Antibody Fv design against capsid maturation protease

The target is capsid maturation protease, possibly a single domain of it (residues written without a prefix): MDGIIISSKREAQRKTKMAKRITKELKVLNKENVITILTMFGYNEESAIAKVEAGYDVAVRSMPEATSKGIADFLATCY

The starting Fv (heavy chain H:, light chain L:, each numbered sequentially): VH: DVQLVESGGGLVQPGGSRKLSCSASGFTSNFDDMHWVRQAPEKGLEWVAYIDIDGDDKYYADTVKGRFTISRDDPKNTLFLQMTSLRSEDTAMYYCVRERVYNFDFIIDFWGQGTTLTVSS VL: DIVMTQATSSVPVTPGESVSISCRSSKSLLYSGGKSYLYWFLQRPGQSPQLLIYRASNRASGVPDRFSGSGSGTAFTLTISRLEAEDVGVYYCMQDFDHPYTFGAGTKLELK

Computed backbone of the complex, before any changes:
Amino acid sequence: MDGIIISSKREAQRKTKMAKRITKELKVLNKENVITILTMFGYNEESAIAKVEAGYDVAVRSMPEATSKGIADFLATCY
Amino acid sequence: DVQLVESGGGLVQPGGSRKLSCSASGFTSNFDDMHWVRQAPEKGLEWVAYIDIDGDDKYYADTVKGRFTISRDDPKNTLFLQMTSLRSEDTAMYYCVRERVYNFDFIIDFWGQGTTLTVSS
Amino acid sequence: DIVMTQATSSVPVTPGESVSISCRSSKSLLYSGGKSYLYWFLQRPGQSPQLLIYRASNRASGVPDRFSGSGSGTAFTLTISRLEAEDVGVYYCMQDFDHPYTFGAGTKLELK
Repeated sequence: MDGIIISSKREAQRKTKMAKRITKELKVLNKENVITILTMFGYNEESAIAKVEAGYDVAVRSMPEATSKGIADFLATCY
Repeated sequence: DVQLVESGGGLVQPGGSRKLSCSASGFTSNFDDMHWVRQAPEKGLEWVAYIDIDGDDKYYADTVKGRFTISRDDPKNTLFLQMTSLRSEDTAMYYCVRERVYNFDFIIDFWGQGTTLTVSS
Repeated sequence: DIVMTQATSSVPVTPGESVSISCRSSKSLLYSGGKSYLYWFLQRPGQSPQLLIYRASNRASGVPDRFSGSGSGTAFTLTISRLEAEDVGVYYCMQDFDHPYTFGAGTKLELK
């Protein structure tokens, strides 16, 4: 009985932690944050680094007001 | 490749204190959450402590609660385990372990090389 | 605490065979979104543990496809097809469903 409620709290805590990570800790545009967001999308670290090395400078020039998430979306789509 | 290197182990007397360190070397993404896990000689693995990315949430195994303190220094990419009131049961290989965000989840994906603590008279 | 049970402590093996290792949890590890919070790690002789499988069935990057994980809830299996000599070592299951995170006692694969 109480086990189901406890499990739901842990799941909610993980979701809150993820949302906090995205909105608060990854706002600043830099390569390191873009790599982190790409791994959140499911790319392994090597693939995420390769995307950033290949396309980060082009992406930032194309979207000078983008967040790290916006740049990561672009790299996931185009690179 | 990313490497996690623990240090600070060695021989210590019961009741003594010791501070373990863990640092990254090579290219790496940011540390997310970190753990200490230990393995007594010829035994299994025991989770010891957890610290989140900003250091606000910490959890400890009951066996070490009140005696061990986990902390982090992100500018130096270093994790610490401050141990006090050491007992013979604390003798083990101590690993630092990375938990990172992957595919909208938090995954324990990488273990350091380990450092050995021996608590003996 | 959630108890993780690996009933078999040691399995003698021969390269080329298929081997299965079991793990059971004292509580369901199933997340409401369909994931089971279960890992498999391999510790080769003289080495630190390495990740093989996360969330019961997902292979970590670089892990050969002869390793597969299955199961859900409270019962889990790691299967190694066409075992190679380098696959010997101790296999641990672990749960991160709830604190404290806990491990099975390990199952050692060793050459006959």

All structures and binding effects here are computed rather than measured, so they may be mistaken.

1. What does H:D105N do in CDR-H3? The candidate ranks about the same as the starting design, which remains the baseline. Asparagine removes a negative charge while keeping roughly the same shape. Neither version can be placed reliably on the target, so there are no contacts to interpret.

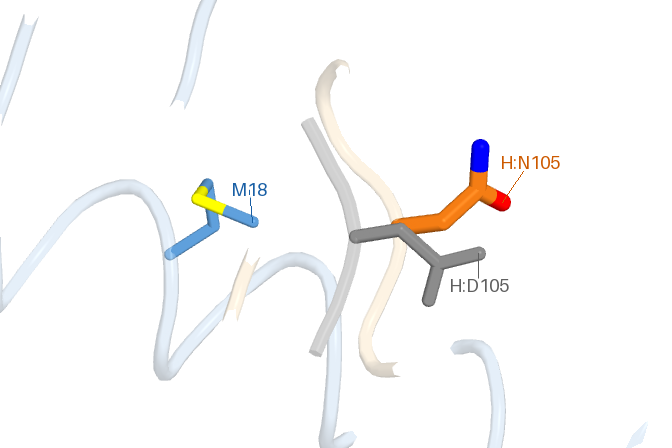
H:D105N beside target M18, with the old side chain gray, the new one orange and the target blue. Here and below, any dashes link polar atoms that lie close in one sampled model; only those that persist from model to model count as bonds in the text.

2. How does the design fare with H:F106S in CDR-H3 and L:D96E in CDR-L3? It ranks worse, and both mutations are dropped. One trades an aromatic ring for a small polar group, and the other lengthens an acidic side chain. The binding geometry is uncertain before and after, and neither mutation can be blamed alone.

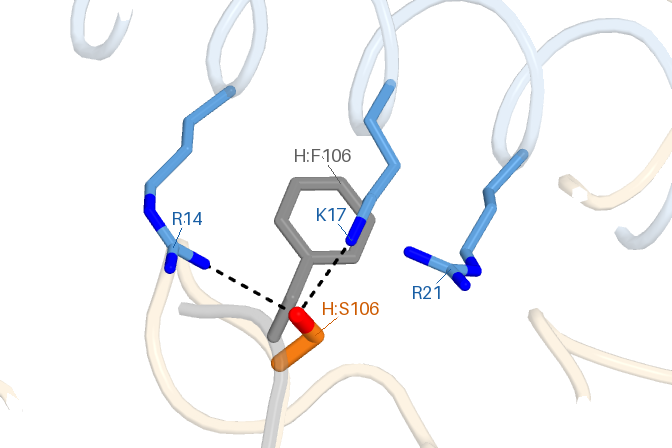
H:F106S with target R14, K17 and R21, the old binder overlaid on the new pose.

3. What if CDR-H3 gains two aromatic rings through H:N103Y and H:D105W? This candidate is expected to be a weaker binder, so the baseline stays. Large rings offer more surface to bury, but the Fv still has no dependable placement, which leaves the decline unexplained.

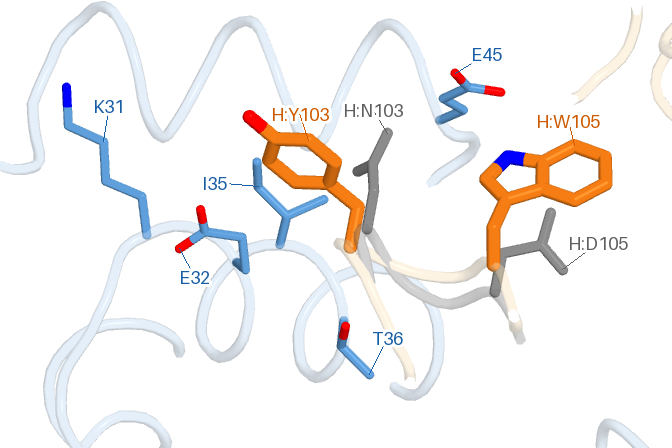
H:N103Y and H:D105W with target K31, E32, I35, T36 and E45, the old binder overlaid on the new pose.

4. Does L:D98Y suit CDR-L3? The candidate ranks worse and is set aside. Tyrosine replaces a short, charged side chain with a bulky, neutral one. With no trustworthy pose for either design, it is unclear whether size or charge matters.

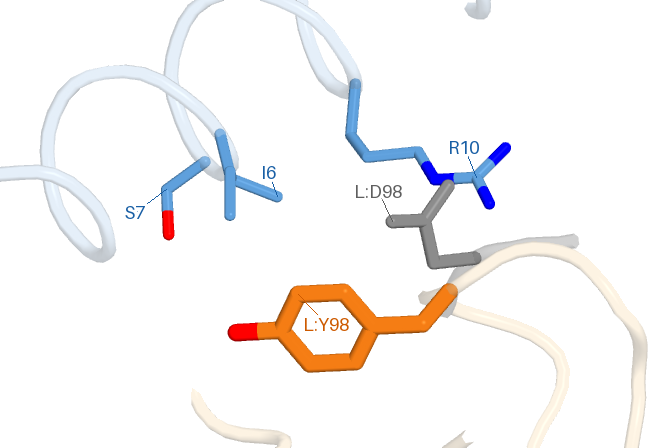
L:D98Y with target I6, S7 and R10, the old binder overlaid on the new pose.

5. What comes of adding a hydroxyl to CDR-H3 with H:F104Y? The result ranks better and becomes the baseline. The Fv now has a credible pose, in which H:Y104 rests against target I22 and M40. An aromatic ring suits these hydrophobic side chains, though phenylalanine has one too. No hydrogen bond is evident for the hydroxyl, so the contacts do not fully explain tyrosine's advantage.

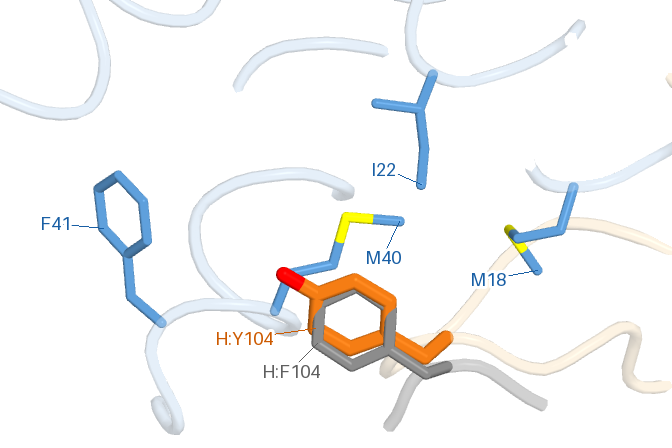
H:F104Y among target M18, I22, M40 and F41.

6. How does L:Y37T in CDR-L1 compare? It is expected to give a weaker binder and is not adopted. In the baseline, L:Y37 lies against target R14, and after the mutation the pose becomes uncertain. Threonine is probably too short to reach the arginine, a contact that this particular baseline may rely on.

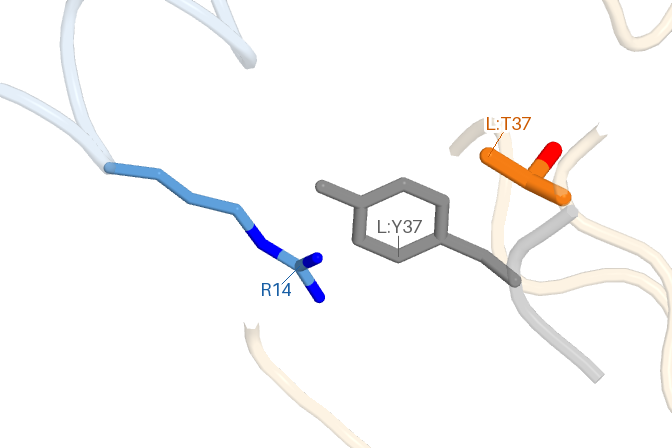
L:Y37T next to target R14.

7. What happens when H:F27K in CDR-H1 accompanies H:F106M in CDR-H3? The candidate ranks far worse and is discarded. Beforehand, H:F27 contacts target I35, while H:F106 nestles against K17, M18 and R21; afterward, no reliable pose remains. Phenylalanine fits well against hydrophobic residues and the carbon stems of lysine and arginine. Losing either ring could therefore be costly, but their effects cannot be separated.

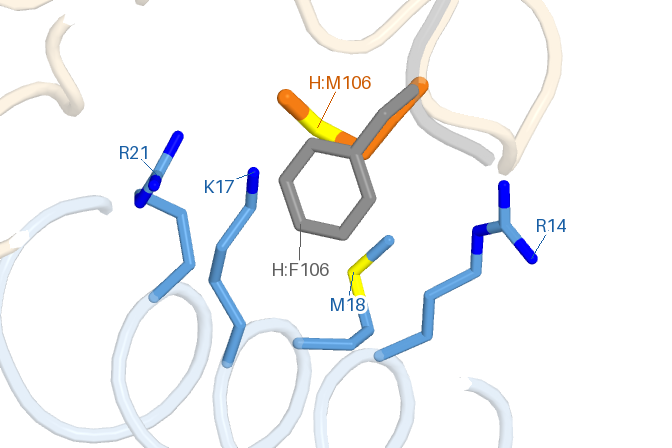
H:F106M with target R14, K17, M18 and R21, the variant overlaid on the earlier design's pose.

8. Where does H:D54H in CDR-H2 leave the design? It is expected to be a stronger binder, and the mutation joins the baseline. The aspartate forms a salt bridge with target K20 but also sits near the negatively charged E25. Histidine gives up the bridge and only grazes K24. Relief from charge repulsion plausibly outweighs the lost attraction, a reminder to judge a salt bridge along with its neighbors.

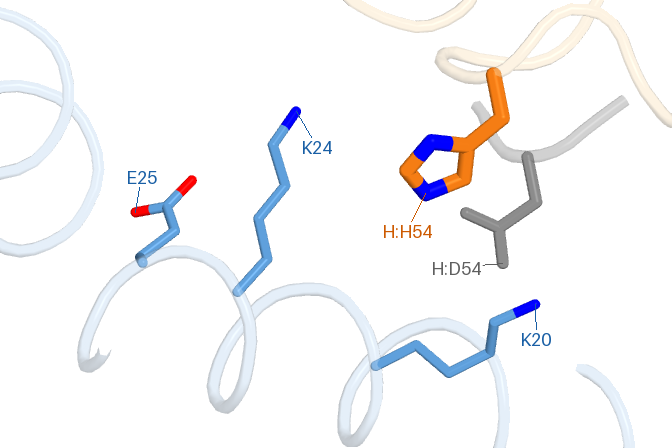
H:D54H near target K20, K24 and E25.

9. What about pairing L:Y37T with L:H99L in CDR-L3? Together they rank better, and both are carried forward. L:T37 has no consistent target contact in place of tyrosine's packing with R14, while L:L99 settles against R10, which histidine only brushed. Leucine may suit the arginine's carbon stem. Elsewhere, H:F106 gains contact with R14, and hydrogen bonds form from H:Y59 to Q13 and from the L:L30 backbone to S7. The H:N30 hydrogen bond to T36 and the H:E99 salt bridge to K17 disappear. Since L:Y37T alone ranked worse, leucine is a tempting explanation, but it is not tested alone and the baseline has changed in between.

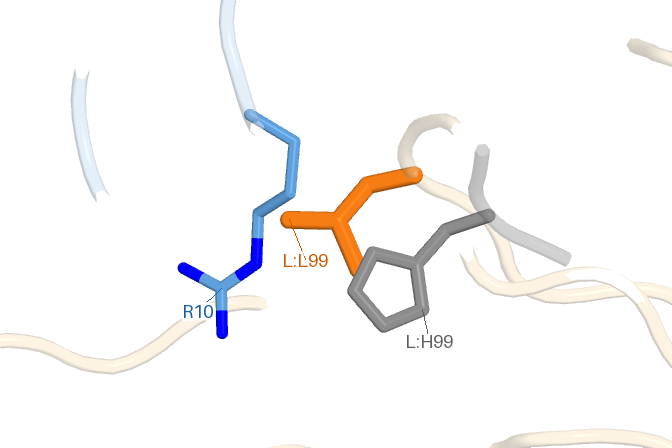
L:H99L alongside target R10.

10. How does CDR-L1 respond to L:S32D? The candidate ranks worse, so serine stays. L:S32 hydrogen-bonds to target E11, K15 and the backbone of I5, while its own backbone bonds to S7 and E11. Aspartate keeps only those last two bonds and brings a negative charge close to E11. Lost bonds and added repulsion probably both contribute.

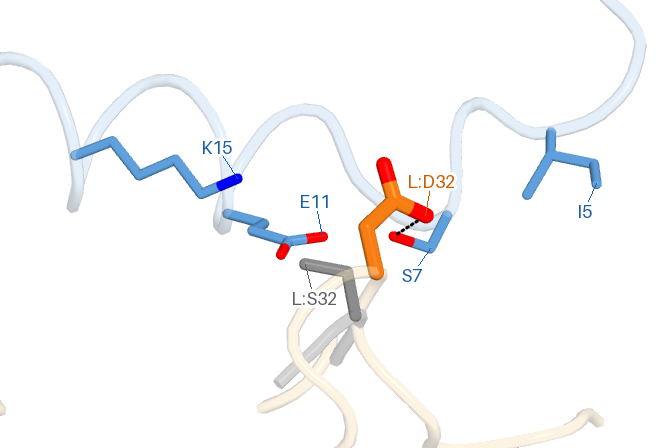
L:S32D with target I5, S7, E11 and K15.

11. What is the effect of L:D98I in CDR-L3? A far weaker binder is expected, and the baseline is unchanged. The aspartate contacts target S8 and hydrogen-bonds to the backbone of R10, whereas the isoleucine candidate cannot be positioned with confidence. Isoleucine's side chain cannot make that bond, which suggests that a small polar anchor matters here.

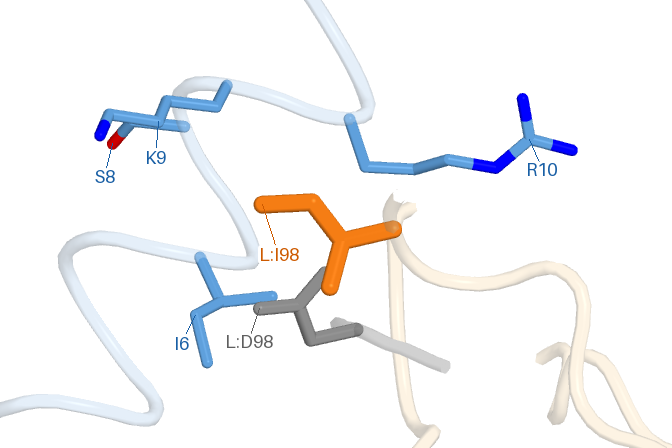
L:D98I with target I6, S8, K9 and R10.

12. And the neighboring position, with L:F97V? This mutation ranks worse and is left out. L:F97 lies against target S7 and S8, with its backbone hydrogen-bonded to S8, while valine makes only glancing contact with S7 and R10. L:Y31 gains packing with R14, but H:F106 loses it, and the bonds from H:Y59 to Q13 and L:L30 to S7 vanish. The larger ring may help seat several loops at once.

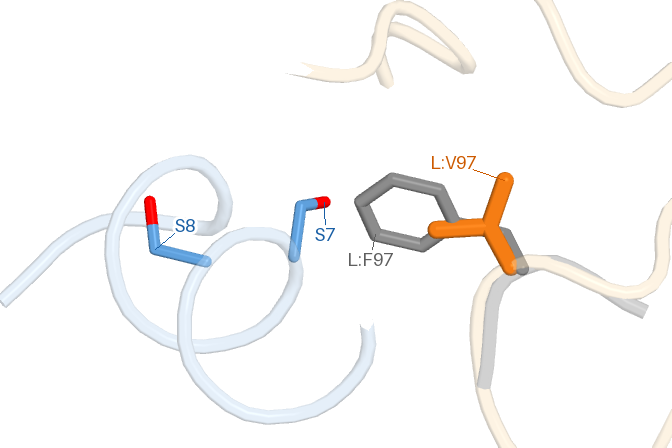
L:F97V beside target S7 and S8.

13. Does a hydrophobic side chain fit CDR-L1, as in L:S32L? The candidate ranks far worse, and serine is retained. Leucine packs against target I5 and S7 and keeps a backbone bond to E11, but forfeits serine's other hydrogen bonds. Although H:N103 gains contact with G42, H:Y104 loses I22, and both L:L30 and L:F97 lose their S7 interactions. Taken with the aspartate result, this points to a site that prefers something small, neutral and polar.

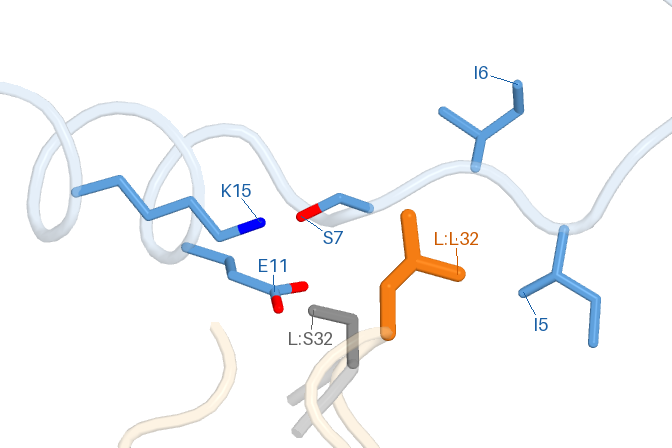
L:S32L among target I5, I6, S7, E11 and K15.

14. What follows from H:F31Q in CDR-H1? The design is expected to be a stronger binder and takes over as the baseline. Phenylalanine has no persistent partner on the target, whereas glutamine rests against E32. New packing also appears between H:I53 and E25 and between H:Y102 and E45. A flexible, polar amide probably suits this acidic surface better than an unengaged hydrophobic ring.

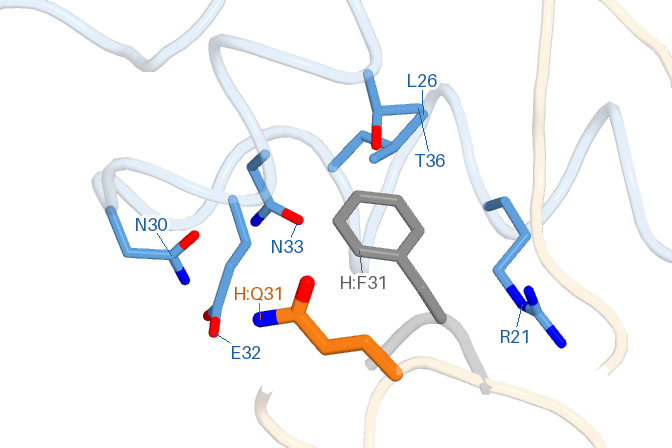
H:F31Q with target R21, L26, N30, E32, N33 and T36.

15. How much does one extra methylene matter in H:D33E, in CDR-H1? The candidate ranks far worse and is not kept. Aspartate forms salt bridges with target K17 and R21, but glutamate pairs with R14 instead, and the pose shifts. H:D52 and H:D57 pick up salt bridges to K17, H:V101 moves from T36 to M40, H:I53 loses E25, and H:Y102 loses T39. The charge is unchanged, so side-chain reach seems decisive, and the new bridges apparently do not compensate.

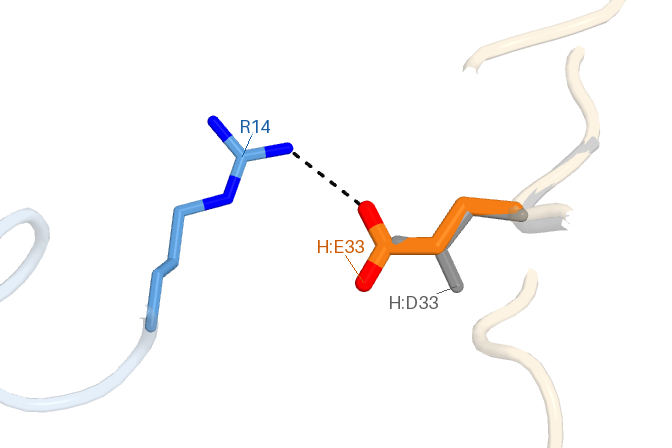
H:D33E with target R14, the old binder overlaid on the new pose.

The best design overall is candidate 14, carrying H:F31Q, H:D54H, H:F104Y, L:Y37T and L:H99L. It ranks far better than the start, and its interface is predicted with moderate confidence.

Its sequence is: VH: DVQLVESGGGLVQPGGSRKLSCSASGFTSNQDDMHWVRQAPEKGLEWVAYIDIHGDDKYYADTVKGRFTISRDDPKNTLFLQMTSLRSEDTAMYYCVRERVYNYDFIIDFWGQGTTLTVSS VL: DIVMTQATSSVPVTPGESVSISCRSSKSLLYSGGKSTLYWFLQRPGQSPQLLIYRASNRASGVPDRFSGSGSGTAFTLTISRLEAEDVGVYYCMQDFDLPYTFGAGTKLELK

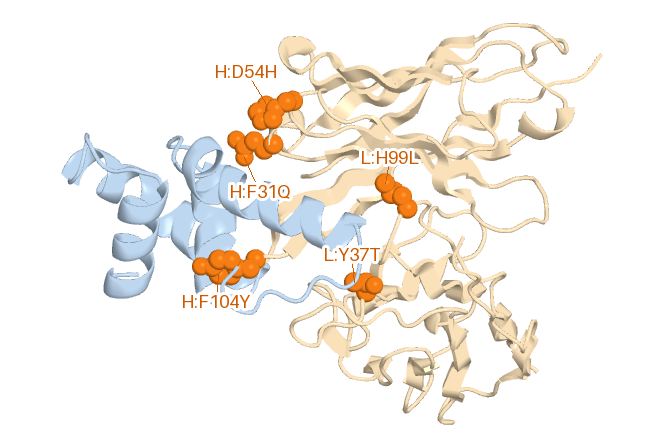
The whole final complex, with the target pale blue, the binder pale orange and side chains that differ from the start as orange spheres.

What, then, does this target want from a binder? Along its basic helix, the predictions favor well-placed acids: a short aspartate at H:33 for K17 and R21, with H:E99 and L:D96 meeting R14. They also favor aromatic or hydrophobic packing, with H:Y104 against I22 and M40, H:F106 against M18 and its basic neighbors, and L:L99 against R10. Near the target's N-terminus, the preferred residues are a small hydrogen-bonding serine at L:32, a ring at L:97 and aspartate at L:98. Beside the acidic E25 and E32, they favor polar side chains without negative charge: H:H54, which hydrogen-bonds to E25 in the final model, and H:Q31.

The predictions argue against placing acids next to E11 or E25, replacing the polar anchors at L:32 and L:98 with hydrophobic residues, shrinking L:F97, removing the H:F27 and H:F106 rings together, or lengthening H:D33.